# Nanobody mutations at a helical site on mouse transcriptional adaptor 2-like

A glutamate projects from a helix of the target, mouse transcriptional adaptor 2-like, and the starting nanobody meets it with a run of backbone hydrogen bonds from CDR2. The structures and outcomes described here are computed by a structural model, so they are plausible but have not been confirmed by measurement.

Target sequence: GSSGSSGIDSGLSPSVLMASNSGRRSAPPLNLTGLPGTEKLNEKEKELCQVVRLVPGAYLEYKSALLNECHKQGGLRLAQARALIKIDVNKTRKIYDFLIREGYITKA

Starting nanobody: EVQLLESGGGLVQAGDSLRLSCAASGRTSSILVMGWFRQAPGKEREFVAAIGWLAGYTYYADSVKGRFTISRDNAKNTVYLQMNSLKPEDTAIYYCAAGLVFPLDGVITEDNFDYWGQGTQVTVSS

Predicted starting complex, target first:
């Protein structure tokens, strides 16, 4: 199988996400200044929160929920993530894919 | 179904401290936020404090910052509200609440909470 390069094709860089939204009015990236929890995020996590428009506190809660379930089961599938966190399914997918790519959780 | 049971209310004098507890039971595994609201006679129920259940970040109404502290014990499915330097204007029924969704914009309102306790009276005399 191919080594970890395949995880980058749908990257979370702001330019890639903005390009995928071309042709629609979209909200600008979220300003994280002064928001609680920002100090706990690394740069990639800040970028995710900005683009997905998720305050750091909410991200940290949902990250914790997915990590806990992944640890309990030895892996986590997207459908399980969607059942566990009751937010927009596209935001759930973006969080899930990010956590997989960055090694916080593993697929079941 | 989640059930919430508050305790620790009572009558105290201004300047005193009081600690409220709220034990959650039932299907608690999906709780993502717990908090406290209060309602004084003739007033609307207002936000007091909340805590993200898993990550533990705390949120406070401006009127209680520096005086009240919310904390959690996940092993006991319990949230606490430590109320210090109590004032007569803190007199209210205090309600525990639990929500299954953490607000994406970080603005915590009654609508974020799916389950509510019966309330416990706190009365602060001058």
């Amino acid at each position: 199988g191919s080594s970890g390069s395949s995880g980058i094709d749908s990257g979370l860089s702001p330019s890639v996400l903005m390009a995928s939204n071309s042709g629609r009015r979209s909200a600008p990236p979220l300003n994280l200044t002064g928001l609680p929890g920002t100090e706990k995020l690394n740069e990639k996590e800040k970028e995710l929160c900005q683009v997905v428009r998720l305050v750091p506190g909410a991200y940290l809660e949902y990250k914790s929920a997915l990590l806990n379930e992944c640890h309990k089961q030895g892996g986590l599938r997207l459908a399980q993530a969607r059942a566990l966190i009751k937010i927009d399914v596209n935001k759930t997918r973006k969080i899930y894919d990010f956590l997989i790519r960055e090694g916080y959780i593993t697929k079941a | 179904e989640v059930q919430l049971l508050e305790s620790g209310g009572g009558l105290v004098q201004a300047g005193d401290s009081l600690r409220l507890s709220c034990a959650a039971s039932g299907r608690t595994s999906s709780i993502l936020v717990m908090g406290w609201f209060r309602q004084a006679p003739g007033k609307e129920r207002e936000f007091v404090a909340a805590i993200g259940w898993l990550a533990g970040y705390t949120y406070y109404a401006d009127s209680v910052k520096g005086r009240f502290t919310i904390s959690r014990d996940n092993a006991k499915n319990t949230v606490y509200l430590q109320m210090n330097s109590l004032k007569p204007e803190d007199t209210a029924i205090y309600y525990c609440a639990a929500g299954l969704v953490f607000p994406l914009d970080g603005v915590i309102t009654e609508d974020n909470f799916d389950y509510w306790g019966q309330g416990t009276q706190v009365t602060v005399s001058s």

Numbering runs sequentially along each chain and follows no antibody scheme. The glutamate is target E61. Around it, CDR1 touches target Y62, CDR2 extends to target P36 and K40, and CDR3 reaches target V55, I87 and K91. Each trial makes one mutation in the baseline, the best nanobody design up to that point.

## Trial 1: W53G

Binder W53, in CDR2, hydrogen-bonds to target E61 through its backbone. Replacing it with glycine gives a predicted loss, and the starting design remains the baseline. The variant cannot be placed reliably on the target. Glycine can make the same backbone bond, so the tryptophan side chain may help by holding the loop in shape.

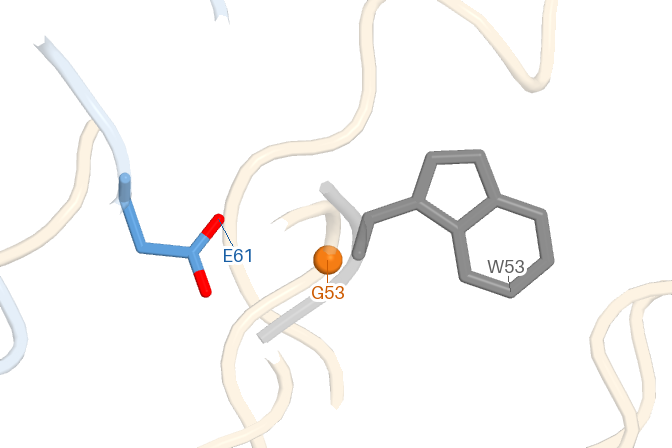
W53G beside target E61, with the old side chain in gray, the new residue in orange and the target in blue. Here and below, any dashes link polar atoms that lie close in one sampled model; the discussion ignores those that don't recur across predictions.

## Trial 2: Y57D

Binder Y57, in CDR2, lies against target G37, K40 and L60 and hydrogen-bonds to E39. With aspartate here, predicted affinity is higher, and Y57D enters the baseline.

The aspartate forms a salt bridge with target K40, hydrogen-bonds to the G37 backbone and touches P36. Nearby, binder A55 gains a backbone hydrogen bond to target K40, while target E61 loses its packing with binder A55 and its bond to binder G56. Pairing with the lysine probably outweighs both these losses and the like charge of target E39 close by.

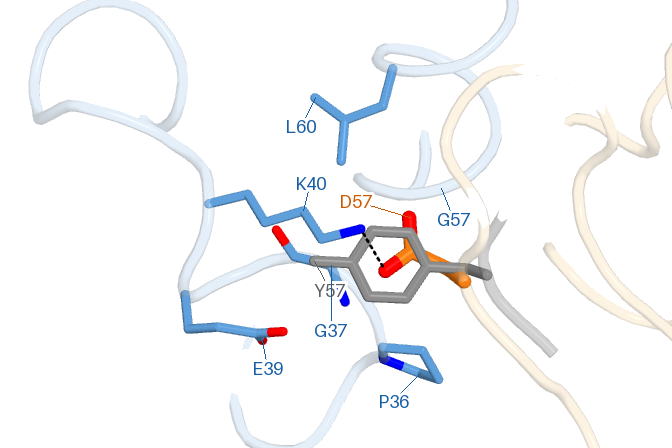
Y57D with target P36, G37, E39, K40, G57 and L60.

## Trial 3: Y59L

Leucine replaces binder Y59, a CDR2 residue that rests on target P36. The result is a large predicted loss, so tyrosine stays. No dependable model of the complex emerges. Aromatic rings stack well against proline, and a branched aliphatic side chain may be a poor substitute for that flat face.

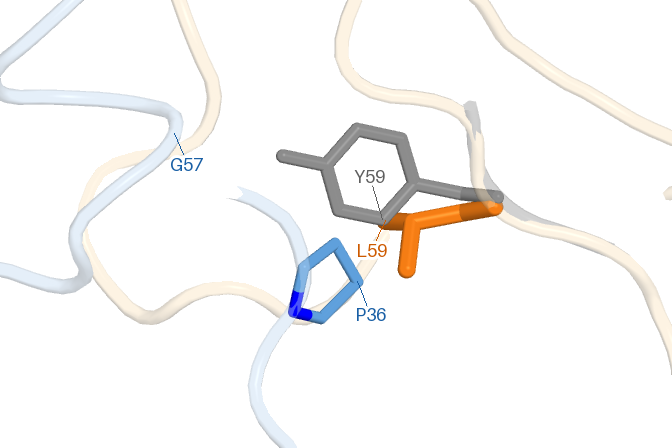
Y59L laid onto the baseline's pose, with target P36 and G57.

## Trial 4: L32R

In CDR1, binder L32 touches target Y62. Mutation to arginine brings a predicted gain and is carried forward with Y57D.

The arginine lies along target E61 and Y62 and hydrogen-bonds to the backbone of target L84, while binder L54 gains contact with E61. The likely advantage is reach: arginine supplies a nonpolar stem, much as leucine does, and ends in a group that can donate a hydrogen bond to a distant carbonyl.

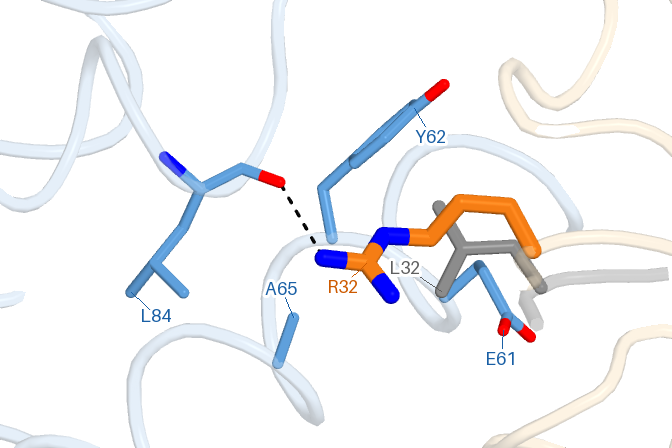
L32R with target E61, Y62, A65 and L84.

## Trial 5: G52K

Binder G52, in CDR2, only grazes target E61. With lysine in its place, predicted affinity is much lower, and the baseline stands. The variant's binding position is uncertain. Although lysine complements glutamate in charge, there may be no room for a side chain where the loop's backbone approaches E61.

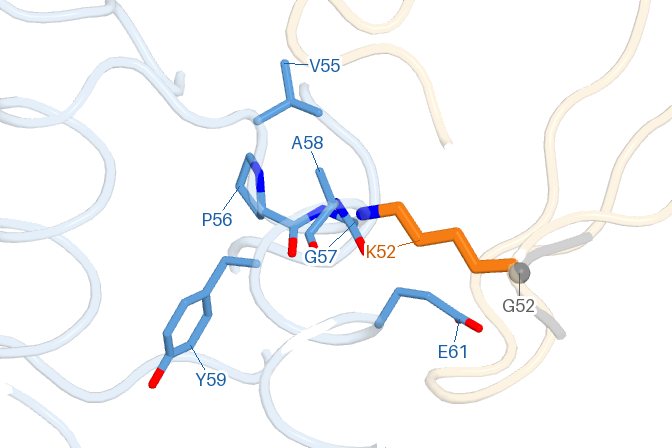
G52K laid onto the baseline's pose, with target V55, P56, G57, A58, Y59 and E61.

## Trial 6: Y59V

This trial exchanges binder Y59, still resting on target P36, for valine. A large predicted loss follows, and the mutation is dropped. Valine makes no consistent contact with the target, and binder D57 no longer sits near target E39. Taken with the leucine result, this suggests that the proline needs the reach or flatness of a ring, beyond hydrophobicity alone.

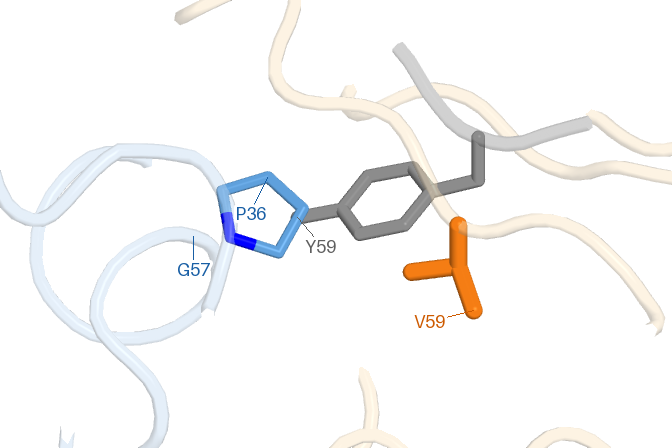
Y59V with target P36 and G57.

## Trial 7: R32H

Binder R32, which contacts target E61 and Y62 and bonds to the L84 backbone, becomes histidine. Predicted affinity is far lower, so arginine is retained. The new contacts cannot be assigned with confidence, but a shorter, mostly neutral side chain plausibly fails to reach the same backbone partner.

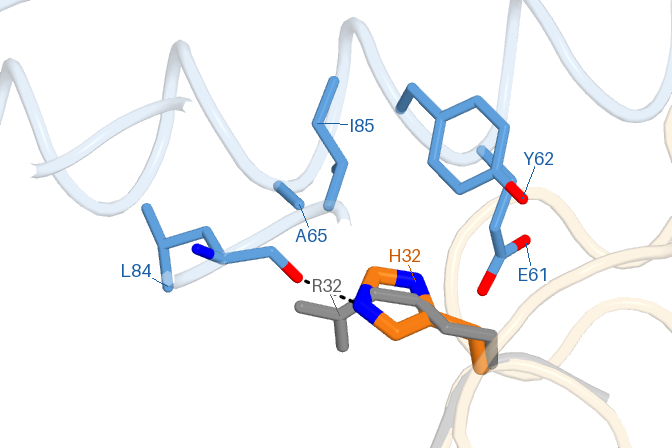
R32H with target E61, Y62, A65, L84 and I85.

## Trial 8: A55L

Binder A55, in CDR2, touches target L60 and makes a backbone hydrogen bond to E61. Enlarging it to leucine causes a large predicted loss, and alanine stays. The model settles on no clear arrangement. A methyl group may be all that fits here, with extra bulk pushing the loop away from the helix.

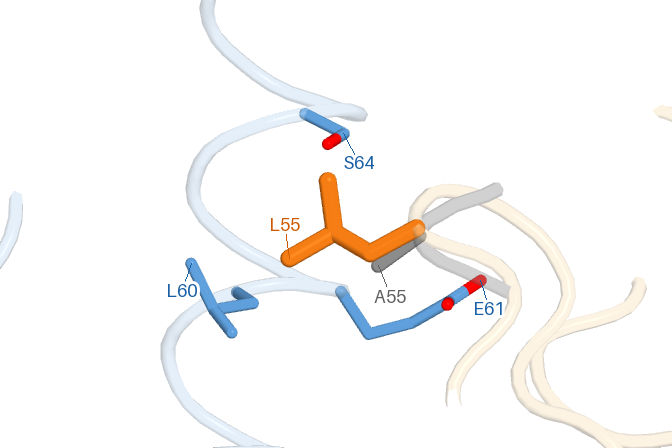
A55L laid onto the baseline's pose, with target L60, E61 and S64.

## Trial 9: L104Y

Binder L104, in CDR3, sits against target L54, I87 and K91, and its backbone pairs with that of target V55. Tyrosine at this position yields a large predicted gain and joins Y57D and L32R in the baseline.

Y104 keeps the V55 pairing, lies against target Y62 and K91, and adds a backbone hydrogen bond to Y62. Some packing disappears elsewhere: that of binder R32 with target E61 and Y62, and that of binder L54 with E61. The broad ring probably fits the space between the target's tyrosine and lysine well enough to more than repay this.

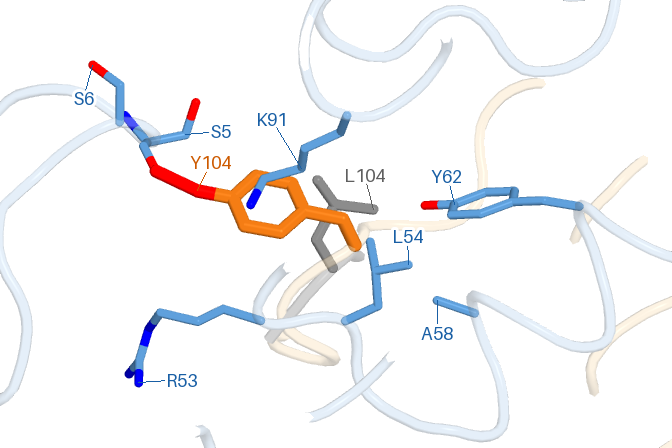
L104Y with nearby target residues, including R53, L54, A58, Y62 and K91.

## Trial 10: P103D

Aspartate replaces binder P103, a CDR3 residue in only light contact with target V55, A58 and Y62. Predicted affinity is much lower, and proline is kept. With no trustworthy placement of the variant, contacts do not explain the result. Proline may stiffen the loop and so orient its neighbours, binder F102 and Y104.

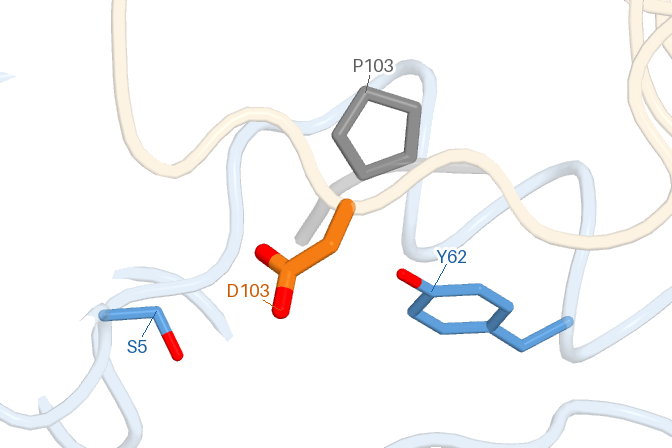
P103D laid onto the baseline's pose, with target S5 and Y62.

## Trial 11: F102T

Binder F102, in CDR3, covers target A58 and E61 and hydrogen-bonds to Y62 through its backbone. Changing it to threonine produces a large predicted loss, leaving the baseline as it is. How this variant would sit is unresolved. A small polar side chain presumably cannot cover the helix surface as the phenyl ring does.

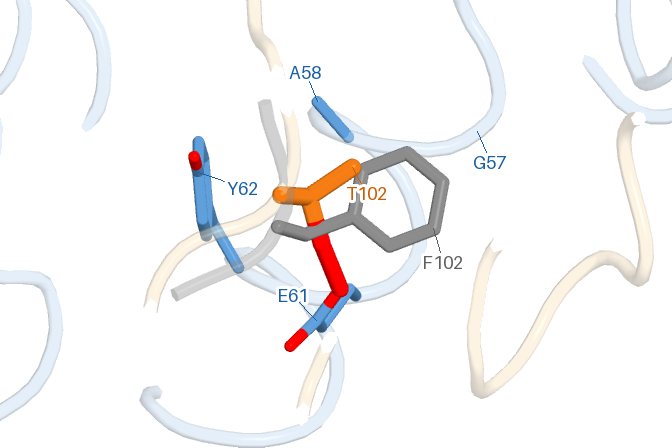
F102T with target G57, A58, E61 and Y62.

## Trial 12: Y104D

Binder Y104, lying against target Y62 and K91 with backbone bonds to V55 and Y62, becomes aspartate. The predicted loss is large, and tyrosine remains.

Aspartate keeps the V55 pairing, touches target I87 and forms a salt bridge with K91, but it gives up both interactions with Y62. Binder F102 gains contact with target G57 and Y62, and binder L54 with target E61. The charge pair and these adjustments apparently cannot make up for the missing ring.

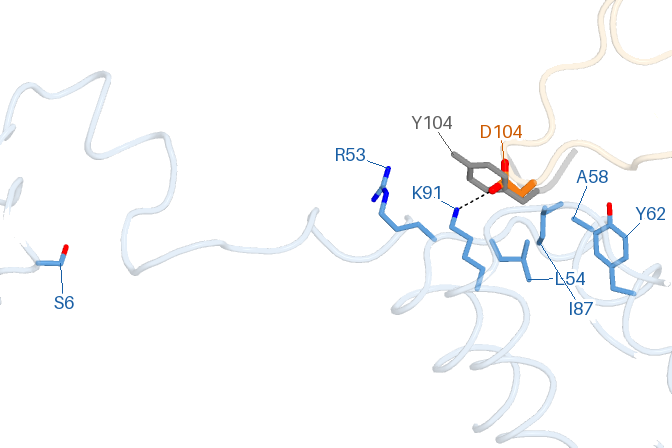
Y104D with nearby target residues, including L54, Y62, I87 and K91.

## Trial 13: Y104F

Phenylalanine removes only the hydroxyl from binder Y104, whose ring meets target Y62 and K91. Predicted affinity is essentially unchanged, and the baseline keeps tyrosine. F104 reproduces that packing and the backbone bonds to target V55 and Y62. The benefit at this position therefore seems to come from the aromatic ring, with little owed to the hydroxyl.

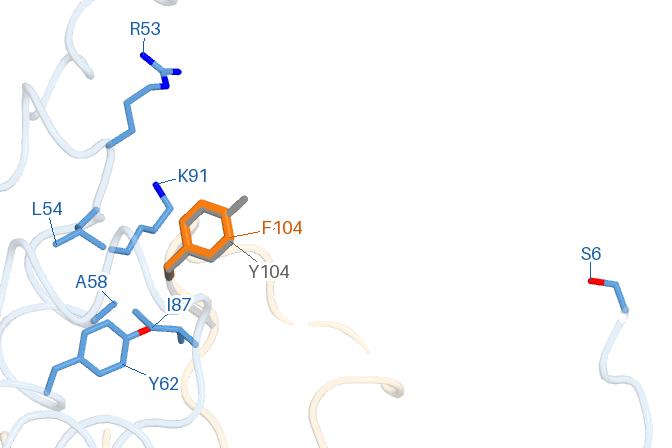
Y104F with nearby target residues, including L54, Y62, I87 and K91.

## Trial 14: R32Y

In the current baseline, binder R32 engages the target through its hydrogen bond to the L84 backbone. Substituting tyrosine leads to a large predicted loss, and arginine stays. The model offers no reliable geometry for the variant. As with histidine, a rigid ring may be unable to follow the path that the flexible arginine takes to the target backbone.

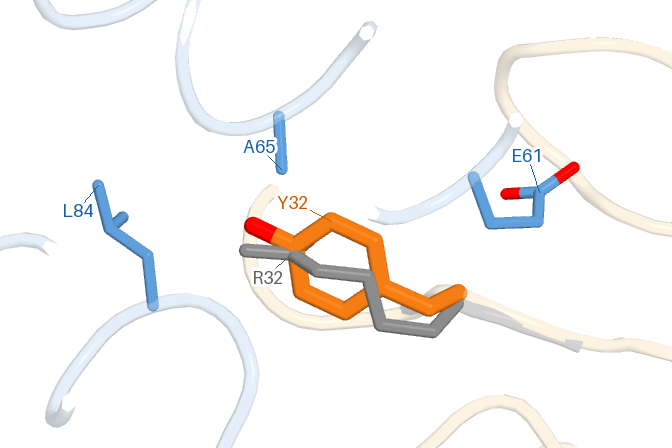
R32Y laid onto the baseline's pose, with target E61, A65 and L84.

## Trial 15: G52P

Binder G52, at the fringe of contact with target E61, is changed to proline. Predicted affinity is far lower, so the mutation is discarded, and the bound arrangement is in doubt. Proline restricts the backbone and, like lysine, adds bulk. Both results suggest that this position depends on glycine's small size or conformational freedom.

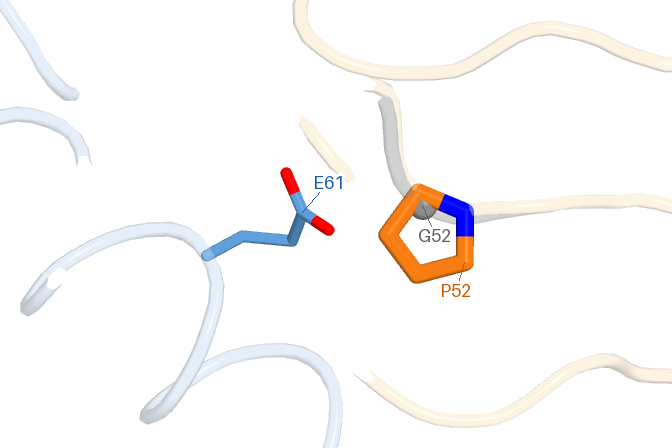
G52P laid onto the baseline's pose, with target E61.

## Trial 16: L54V

Binder L54, in CDR2, touches target S64 and A65 and bonds to E61 through its backbone. Shortening it to valine gives a predicted loss, and leucine is retained. Valine preserves the E61 bond and the S64 contact but no longer reaches A65, which probably accounts for the difference.

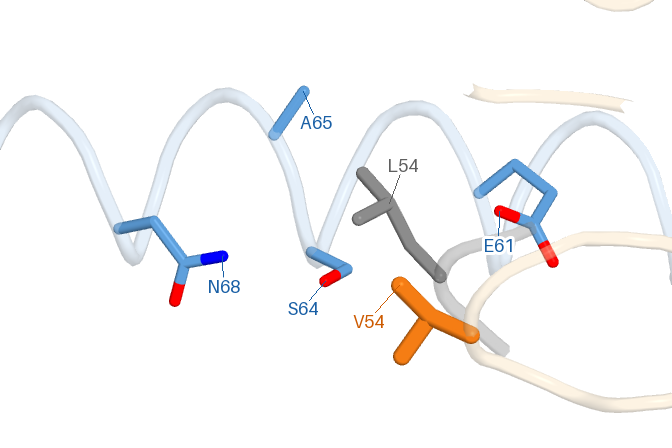
L54V with target E61, S64, A65 and N68.

## Trial 17: D105I

Isoleucine replaces binder D105, a CDR3 residue that just brushes target V55. Predicted affinity is much lower, and aspartate stays.

Isoleucine makes equally little contact with V55. Elsewhere, binder Y104 gains contact with target L54, and binder A55 loses its backbone bond to target K40. These shifts do not readily explain so large an effect; the aspartate may support the loop's shape or suit a position open to water.

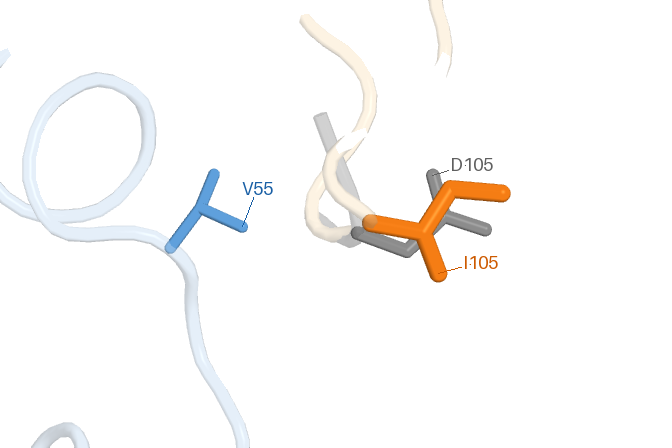
D105I with target V55.

## The design with L32R, Y57D and L104Y

The best design overall is the baseline reached in trial 9, which carries L32R, Y57D and L104Y. Its predicted affinity is much higher than that of the starting nanobody, and its interface is modelled with confidence.

Final nanobody: EVQLLESGGGLVQAGDSLRLSCAASGRTSSIRVMGWFRQAPGKEREFVAAIGWLAGDTYYADSVKGRFTISRDNAKNTVYLQMNSLKPEDTAIYYCAAGLVFPYDGVITEDNFDYWGQGTQVTVSS

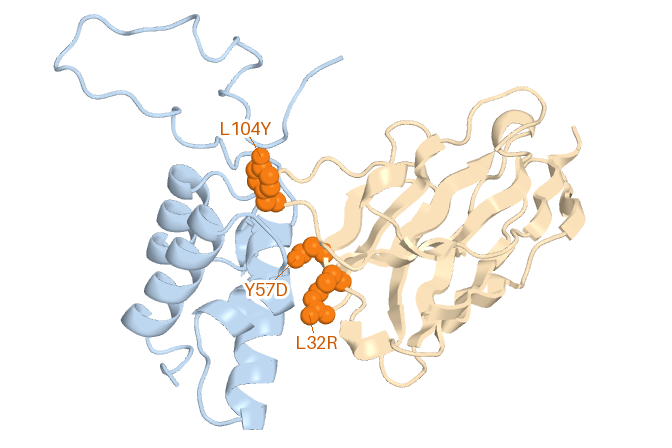
The whole final complex, with the target in pale blue, the binder in pale orange and the side chains that differ from the start as orange spheres.

## What this target wants from a binder

The predictions favor a CDR2 whose backbone, at binder positions 53 to 55, hydrogen-bonds to target E61. That loop does best with glycine at 52 and alanine at 55, a bulky tryptophan at 53, and a leucine at 54 long enough to reach target A65. Further along, aspartate at binder position 57 pairs with target K40, and tyrosine at 59 rests on target P36. In CDR1, the preferred residue at 32 is arginine, a long hydrogen-bond donor for the backbone of target L84.

In CDR3, the predictions favor aromatic rings on either side of binder P103. Binder F102 covers target A58 and E61, while tyrosine or phenylalanine at 104 lies against target Y62 and K91 and pairs its backbone with target V55. Binder V101, never mutated here, also touches target K86.

The predictions argue against adding bulk at binder positions 52 and 55, shortening 54, removing the rings at 53, 59, 102 or 104, and introducing a ring at 32. They also disfavor the replacements tried at binder G52, P103 and D105, even though these residues hardly meet the target. Finally, a salt bridge is not enough by itself: aspartate opposite target K40 brings a predicted gain, whereas aspartate opposite target K91 displaces a well-placed ring and brings a large predicted loss.